# Editing an antibody Fv against a bacterial stress responsive alpha-beta barrel domain protein

The starting design is an antibody Fv that sits against a mostly helical patch of a bacterial stress responsive alpha-beta barrel domain protein. All structures and binding effects here are computed, and none is measured in a lab.

Target sequence: MFVHTVFFWLKHPENQADRDALRAGLESLKGINDITTAYIGVPADTRRPVIDHSYDFSLTFVFGDKDAHDRYQIHPVHLEFVSECSHLWERVQVYDAVS

Starting design: VH: QVQLPESGPRLVKPSETLSLTCSVSGESVTRKKAFWTWIRQHPGKGLEWIGNIFARVLTFYSPSLKTRLTISIDTSKNQFYLRLNSATAADTAVYYCARDAFFTVGVDAYTFAMDVWGQGTTVTVSS VL: DIVMTQSPLSLPVTPGEPASISCRSSQSLHYVDGESALDWYLQKPGQSPQLLIYLSSYRFSGVPDRFSGSGSGTYFTLKISRVEAEDVGVYYCMQAKQITQTFGQGTKVEIK

This is the structural model for those sequences.
Amino acid sequence: MFVHTVFFWLKHPENQADRDALRAGLESLKGINDITTAYIGVPADTRRPVIDHSYDFSLTFVFGDKDAHDRYQIHPVHLEFVSECSHLWERVQVYDAVS
Amino acid sequence: QVQLPESGPRLVKPSETLSLTCSVSGESVTRKKAFWTWIRQHPGKGLEWIGNIFARVLTFYSPSLKTRLTISIDTSKNQFYLRLNSATAADTAVYYCARDAFFTVGVDAYTFAMDVWGQGTTVTVSS
Amino acid sequence: DIVMTQSPLSLPVTPGEPASISCRSSQSLHYVDGESALDWYLQKPGQSPQLLIYLSSYRFSGVPDRFSGSGSGTYFTLKISRVEAEDVGVYYCMQAKQITQTFGQGTKVEIK
């Protein structure tokens, strides 16, 4: 199992049009067949010191294996998302895990 | 016709940075369905894939070069770049840029393949 | 990384005769929809490489029909039905299944 987790920081986090565009782009990725489980989220209302609230959106996609994840990375829908939405964020952070 | 001339210094001193430019004509480097790719060929040897970039942000690098390698795009100049830090004699090669273009087959099959190549530029790393 | 192994490494040919080059991968190259992510390139003397075949068997535009690719999984073949003098050069297979792409060592085709 390959778990791909990404956190996004918007250039303009208070701009609702930018938030709506990134959200719609992230949701469009869910249709990619290699994804077995998909979550798109925002920071939860939790307040422990170890919790990082600074991001604007989170993405967690589960794949059967690394080969499925690699297919996702070059999938036309994912490439369209990168082309249309990458100007919206100032930072991303990726965590990839296997089990 | 898409053309991909490579340019840059032909001689690089050891420990310095090897820097090359690929100038793209005939289409935009921001084309949605193409990876802009660097390949090299050591003297008398075969081809080695180095890495690529899609759009401005999605990059993939050869594991053996990853710690020294940066590939980037300048959309205003319609160019993409290779930067390889801490050069050694082992980096002496002919360097090619290539377009890794999108192809569909049938209903659901697709791939990328390098359908346009530059003419190549020789870089020598020597004192 | 997927290791690509070509055979033979040198192939002397006589014009008009058939030629065959094989390529093996250390892992299956099965990709989407039953296709295999294996490409073939030709580098003619003094030239840049050029695409011949993608997805194991699909000829790139402008490639003569004397070139054909076949195979799946871990074993692939490029065939030239009747070699012409212009077909000399080094032939490379390349796996495109993984993001970090790898070439075979090359097969040098030359006239006897």
């Amino acid at each position: 199992m390959f778990v791909h987790t990404v956190f996004f920081w918007l250039k303009h986090p208070e701009n609702q049009a930018d938030r709506d565009a990134l959200r719609a782009g992230l949701e469009s990725l869910k249709g990619i067949n290699d994804i077995t489980t998909a979550y798109i989220g925002v920071p939860a209302d939790t307040r422990r010191p170890v919790i990082d609230h600074s991001y604007d959106f989170s993405l967690t996609f589960v794949f059967g294996d690394k080969d499925a994840h690699d297919r996702y990375q070059i999938h036309p829908v994912h490439l369209e998302f990168v082309s249309e939405c990458s100007h919206l964020w100032e930072r991303v952070q990726v965590y990839d895990a296997v089990s | 016709q898409v053309q991909l001339p490579e340019s840059g210094p032909r001689l690089v001193k050891p420990s310095e940075t090897l820097s090359l430019t690929c100038s793209v004509s005939g289409e935009s480097v921001t084309r949605k369905k193409a990876f802009w790719t660097w390949i090299r060929q050591h003297p008398g040897k075969g081809l080695e894939w180095i890495g690529n970039i899609f759009a401005r942000v999605l990059t993939f690098y050869s594991p053996s070069l990853k710690t020294r390698l940066t590939i980037s795009i300048d959309t205003s100049k319609n160019q993409f770049y290779l930067r390889l830090n801490s050069a050694t004699a082992a980096d002496t090669a002919v360097y090619y840029c290539a377009r890794d273009a999108f192809f569909t087959v049938g209903v659901d099959a697709y791939t990328f393949a390098m359908d346009v190549w530059g003419q190549g530029t020789t870089v020598t790393v020597s004192s | 990384d997927i290791v690509m192994t070509q055979s033979p490494l040198s192939l002397p040919v006589t014009p008009g005769e058939p030629a065959s080059i094989s390529c093996r991968s250390s892992q299956s190259l099965h990709y989407v929809d039953g296709e295999s992510a294996l490409d073939w390139y030709l580098q003619k003397p003094g030239q840049s490489p050029q695409l011949l075949i993608y997805l194991s068997s699909y000829r790139f535009s402008g490639v003569p029909d004397r070139f054909s690719g076949s195979g799946s999984g871990t074993y692939f073949t490029l065939k030239i039905s009747r070699v012409e003098a212009e077909d000399v050069g080094v032939y490379y297979c390349m796996q495109a299944k993984q993001i970090t792409q790898t070439f075979g060592q090359g097969t040098k085709v030359e006239i006897k």

Numbering is sequential along each chain. Binder residues are marked heavy-chain or light-chain, and unmarked residues are the target's.

The heavy chain covers I74, P76, L79 and V82 with largely aromatic side chains, while the light chain lies along D67, D70, R71 and Q73. Salt bridges flank the patch, from heavy-chain K32 to E80 and E84 and from light-chain K97 to D67. Each variant is built on the running best and compared with it.

## Heavy-chain R56Y and Y110T

Heavy-chain R56, in CDR-H2, only grazes H87, while heavy-chain Y110, in CDR-H3, rests on H75 and P76. Should the binder carry R56Y and Y110T, its predicted affinity falls sharply.

No reliable pose emerges. Threonine probably cannot cover the surface the ring does, though either edit could be responsible.

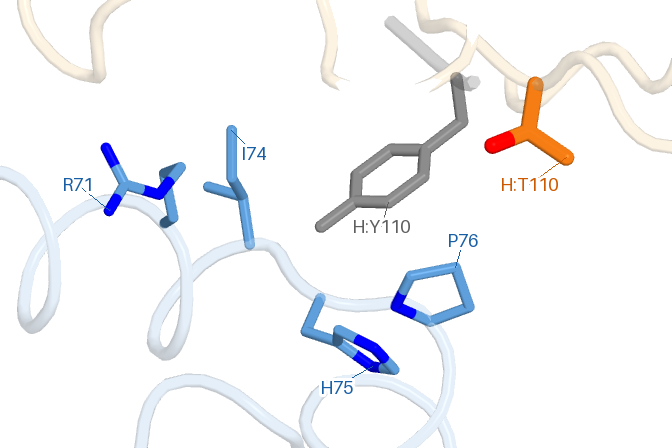
Heavy-chain Y110T near R71, I74, H75 and P76, with the old side chain gray, the new one orange and target residues blue. Dashes in these pictures mark polar contacts in a single prediction; the text follows the consensus of the predictions, so the two can differ.

## Heavy-chain F35N and F102Y

Heavy-chain F35, in CDR-H1, lies against I74 and L79, and heavy-chain F102, in CDR-H3, against P76. If the binder takes on F35N and F102Y, its engagement will likely be badly impaired.

The complex has no dependable placement. Both edits bring polar groups to nonpolar contacts, where they may lose water without finding a hydrogen-bond partner.

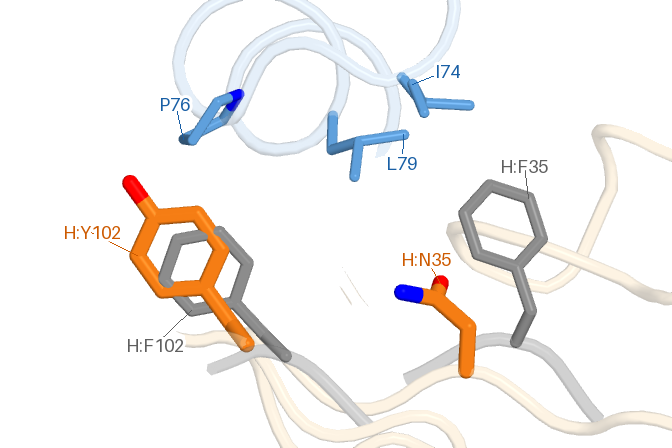
Heavy-chain F35N and F102Y with I74, P76 and L79.

## Heavy-chain F54W and L58F

In CDR-H2, heavy-chain F54 touches L79 and V82, and heavy-chain L58 touches H78 and V82. With F54W and L58F, binding drops steeply, per the model.

The pose becomes uncertain. Enlarging two side chains that both meet V82 plausibly crowds the helix.

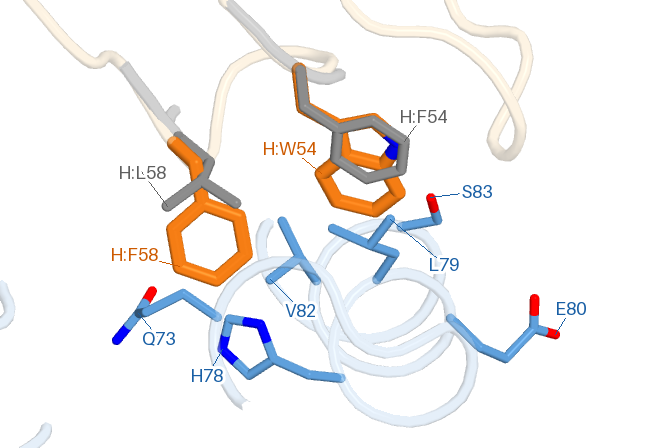
Heavy-chain F54W and L58F laid onto the earlier design's pose, with Q73, H78, L79, E80, V82 and S83.

## Heavy-chain K33Y and light-chain Y31F

Heavy-chain K33, in CDR-H1, has no lasting target contact, and light-chain Y31, in CDR-L1, leans on R71. This variant gives a predicted affinity gain and becomes the running best.

Heavy-chain Y33 covers P76 and L79 and hydrogen-bonds to E80. Tyrosine seems well suited to this border between nonpolar and acidic surface, offering a ring to one and a hydroxyl to the other. Light-chain F31 keeps R71 and adds I74, so both edits may contribute, and both carry forward.

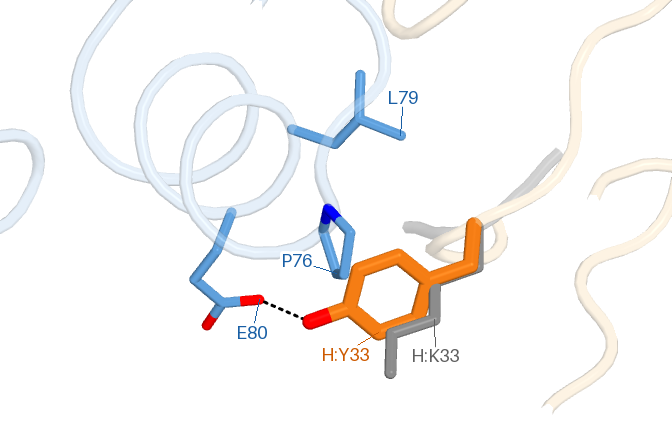
Heavy-chain K33Y with P76, L79 and E80.

## Heavy-chain L58E and Y110R

Heavy-chain L58 now just brushes Q73, H78 and L79, while heavy-chain Y110 still sits on H75 and P76. Introduced together, L58E and Y110R leave predicted affinity severely compromised.

No convincing complex forms. Charges near largely nonpolar surface may be too costly to strip of water.

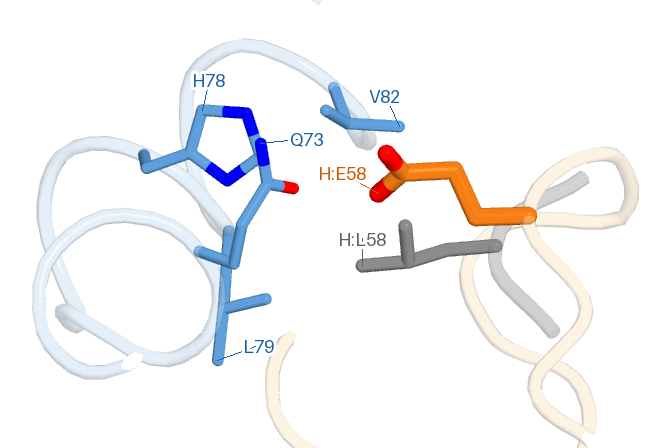
Heavy-chain L58E with Q73, H78, L79 and V82.

## Heavy-chain Y33L and Y110Q

Heavy-chain Y33 contacts P76, L79 and E80, and heavy-chain Y110 contacts H75 and P76. Should the binder carry Y33L and Y110Q, its affinity is expected to fall a long way.

The model cannot place this variant with confidence. Leucine cannot hydrogen-bond to E80, and removing two rings around P76 probably weakens the packing there.

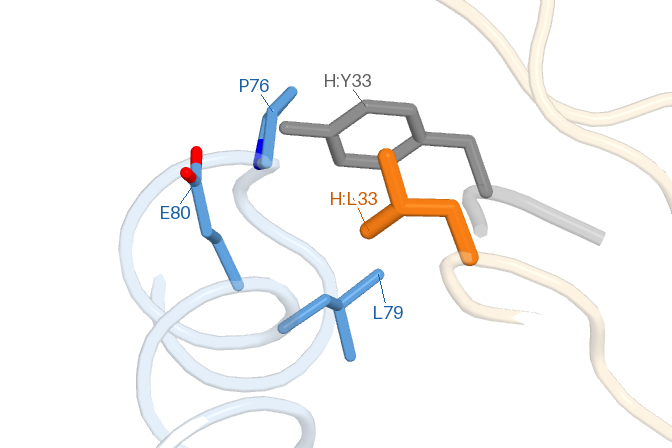
Heavy-chain Y33L with P76, L79 and E80.

## Heavy-chain F102T and light-chain F31Y

Heavy-chain F102 rests on P76, and light-chain F31 on R71 and I74. If the binder takes on F102T and the reversion F31Y, its engagement will likely be impaired.

Neither new residue holds a stable contact, although light-chain I99 picks up I74. Threonine is probably too short to reach P76. Light-chain Y31 does touch R71 in the starting design, so its hydroxyl alone does not explain that loss.

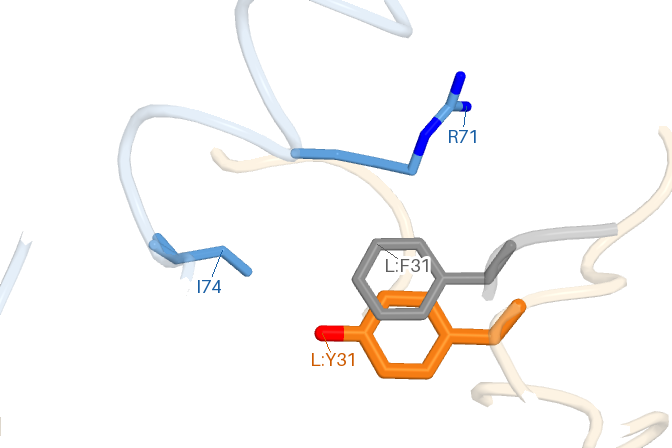
Light-chain F31Y with R71 and I74.

## Heavy-chain F112G and light-chain F31R

Heavy-chain F112, in CDR-H3, presses on I74 and L79, while light-chain F31 meets R71 and I74. With F112G and F31R, modelled binding drops heavily.

There is no trustworthy pose. Glycine likely leaves a cavity in the hydrophobic center, and the new arginine may repel R71.

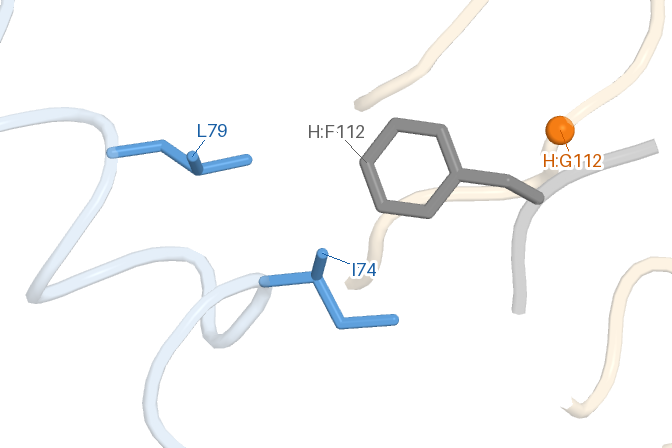
Heavy-chain F112G with I74 and L79.

## Heavy-chain F35Y and light-chain I99V

Heavy-chain F35 covers I74 and L79, and light-chain I99, in CDR-L3, lies along D70 and Q73. This variant gives a large predicted affinity loss.

Conservative as the edits look, the pose is unresolved. The hydroxyl may have no room or partner by I74 and L79, and valine may pack less fully than isoleucine.

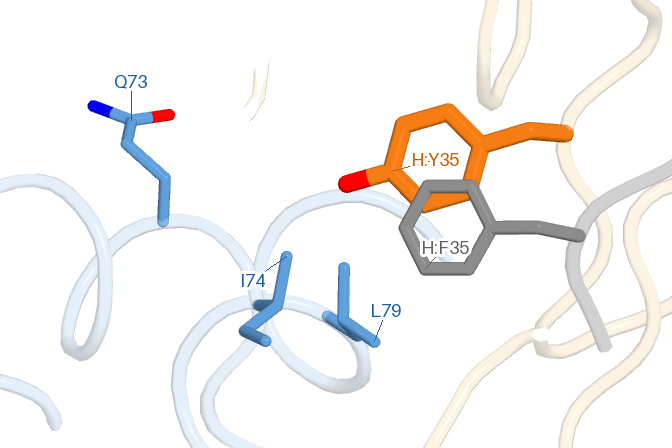
Heavy-chain F35Y with Q73, I74 and L79.

## Heavy-chain Y110L and light-chain F31I

Heavy-chain Y110 lies over H75 and P76, and light-chain F31 over R71 and I74. Introduced into the binder, Y110L and F31I give a greatly reduced predicted affinity.

No clear binding mode appears. Both replacements are hydrophobic, which suggests that the reach or flat face of a ring matters in at least one of these spots.

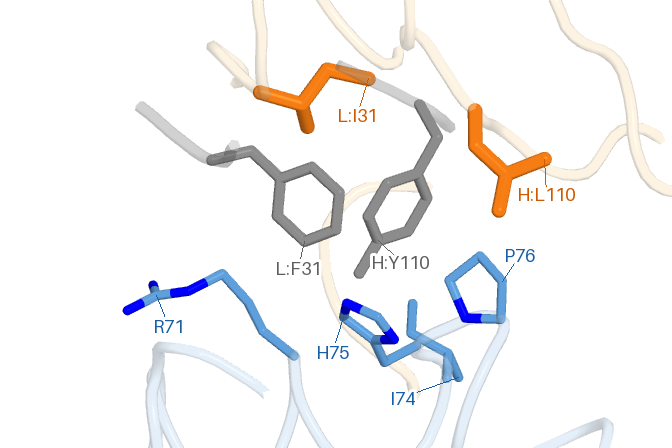
Heavy-chain Y110L and light-chain F31I with R71, I74, H75 and P76.

## Heavy-chain F102D and Y110S

Heavy-chain F102 and Y110 both meet P76, and the tyrosine also meets H75. Should the binder carry F102D and Y110S, its computed affinity plunges.

The model finds no settled pose. Proline packs well against aromatic faces, and small polar side chains are probably poor substitutes.

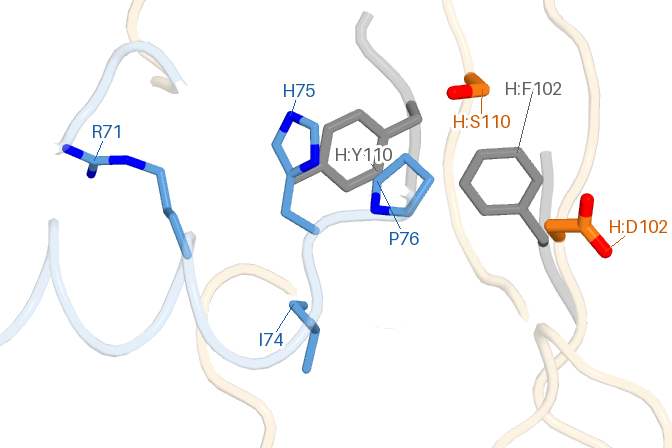
Heavy-chain F102D and Y110S laid onto the earlier design's pose, with R71, I74, H75 and P76.

## Heavy-chain F102Y and Y110K

These edits replace the same pair, heavy-chain F102 on P76 and heavy-chain Y110 on H75 and P76. If the binder takes on F102Y and Y110K, its engagement will likely be weakened.

Heavy-chain Y102 only skims P76, and heavy-chain K110 makes no consistent contact. Light-chain F31 also loses R71, and light-chain K97 loses its salt bridge to D67, so a looser CDR-H3 may unsettle the light chain. The contacts do not explain why this variant suffers less than earlier ones lacking the heavy-chain Y110 ring.

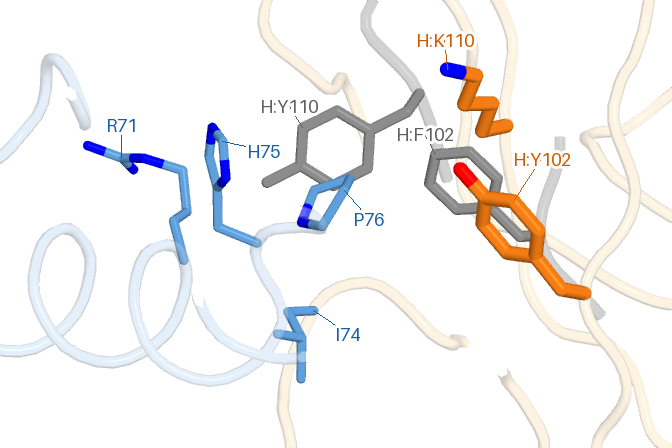
Heavy-chain F102Y and Y110K with R71, I74, H75 and P76.

## Heavy-chain K32H and F54H

Heavy-chain K32, in CDR-H1, pairs with E80 and E84, and heavy-chain F54 now touches L79, V82 and S83. With K32H and F54H, binding drops sharply, per the model.

The placement is unreliable. Histidine is mostly neutral, so it likely fails to replace the salt bridges, and it is smaller and more polar than the phenylalanine on L79 and V82.

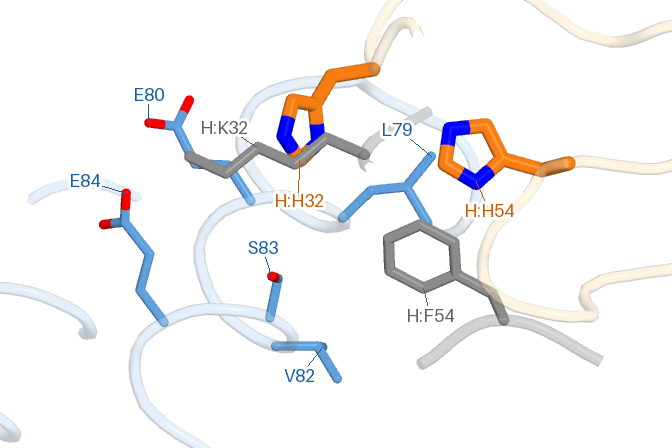
Heavy-chain K32H and F54H with L79, E80, V82, S83 and E84.

## Heavy-chain Y110W and light-chain I99L

Heavy-chain Y110 contacts H75 and P76, and light-chain I99 contacts D70 and Q73. This variant gives a predicted affinity gain and takes over as the running best, with both edits kept.

Heavy-chain W110 retains H75 and P76 and extends to I74, while light-chain L99 has the same partners as before. The broader ring is the likelier cause, since every nonaromatic replacement there appears in a weaker variant, but neither edit is tested alone.

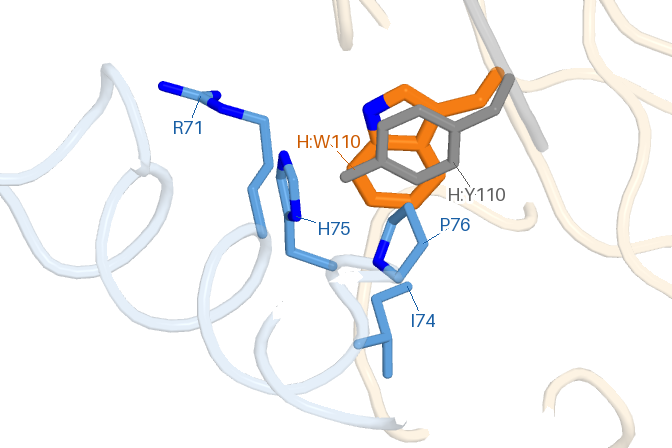
Heavy-chain Y110W with R71, I74, H75 and P76.

## Heavy-chain F54Y and light-chain T100S

Heavy-chain F54 sits against L79, V82 and S83, while light-chain T100, in CDR-L3, has no regular target contact. Introduced into the binder, F54Y and T100S improve predicted affinity, and both join the running best.

Heavy-chain Y54 still covers L79 and V82 and now hydrogen-bonds to S83 and the backbone of L79. Nearby, heavy-chain K32 gains contact with S83 and heavy-chain V57 with S86. Unlike tryptophan or histidine, tyrosine keeps the original ring while adding a hydroxyl, which probably explains its fit. Light-chain S100 stays off the target, though an indirect effect is possible.

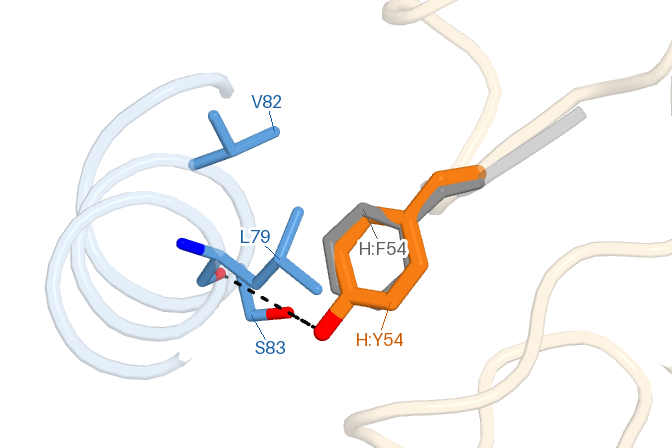
Heavy-chain F54Y with L79, V82 and S83.

## Heavy-chain F112Y and light-chain Q101L

Heavy-chain F112 is seated on I74 and L79, and light-chain Q101, in CDR-L3, has no sustained contact. Should the binder carry F112Y and Q101L, its predicted affinity falls steeply.

The binder shifts. Heavy-chain Y112 hydrogen-bonds to the backbone of I74 and rests on I74 and P76, leaving L79, while light-chain L101 stays clear of the target. Heavy-chain F60 reaches I74, and heavy-chain W110 and the backbone of heavy-chain D108 hydrogen-bond to N33. However, heavy-chain Y33 loses L79 and E80, and heavy-chain K32 loses S83. Accommodating the hydroxyl may pull the binder away from more valuable contacts.

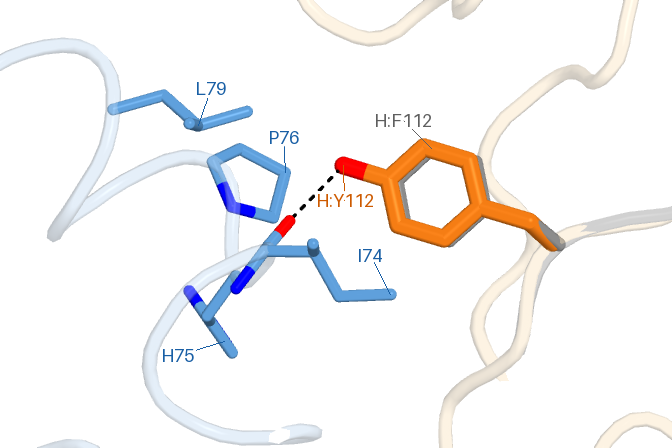
Heavy-chain F112Y with I74, H75, P76 and L79, with the old binder laid onto the new pose.

## The overall best design

The overall best carries heavy-chain K33Y, F54Y and Y110W with light-chain Y31F, I99L and T100S. It is predicted to bind far better than the starting design, and its modelled interface is confident.

Final design: VH: QVQLPESGPRLVKPSETLSLTCSVSGESVTRKYAFWTWIRQHPGKGLEWIGNIYARVLTFYSPSLKTRLTISIDTSKNQFYLRLNSATAADTAVYYCARDAFFTVGVDAWTFAMDVWGQGTTVTVSS VL: DIVMTQSPLSLPVTPGEPASISCRSSQSLHFVDGESALDWYLQKPGQSPQLLIYLSSYRFSGVPDRFSGSGSGTYFTLKISRVEAEDVGVYYCMQAKQLSQTFGQGTKVEIK

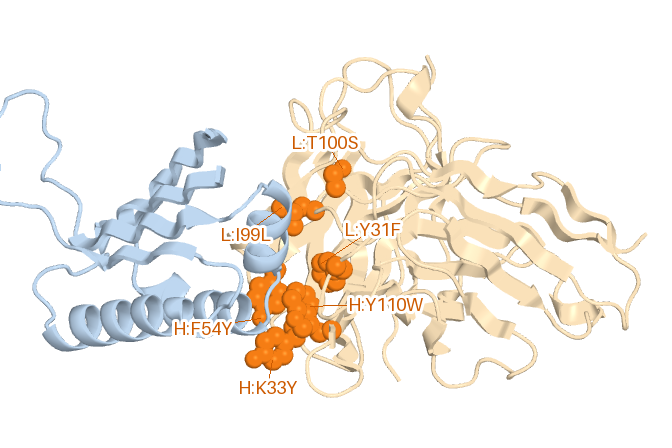
The whole final complex, with the target pale blue, the binder pale orange and side chains that differ from the start as orange spheres.

## What this target wants from a binder

The predictions favor aromatic cover over I74, H75, P76 and L79: phenylalanine at heavy-chain positions 35, 102 and 112, and tryptophan at heavy-chain 110. Tyrosine is favored at heavy-chain 33 and 54, where the ring lies on nonpolar surface and the hydroxyl can reach E80, S83 or the L79 backbone.

Around that center, the favored design keeps heavy-chain K32 against E80 and E84 and light-chain K97 against D67. Light-chain F31 on R71, light-chain L99 on D70 and Q73, and heavy-chain V57 on S86 complete the rim.

The predictions disfavor replacing the central rings with small, aliphatic or charged side chains, adding hydroxyls at heavy-chain 35, 102 or 112, and enlarging heavy-chain 54 and 58 together. Because the edits come in pairs, these preferences are inferences about each position.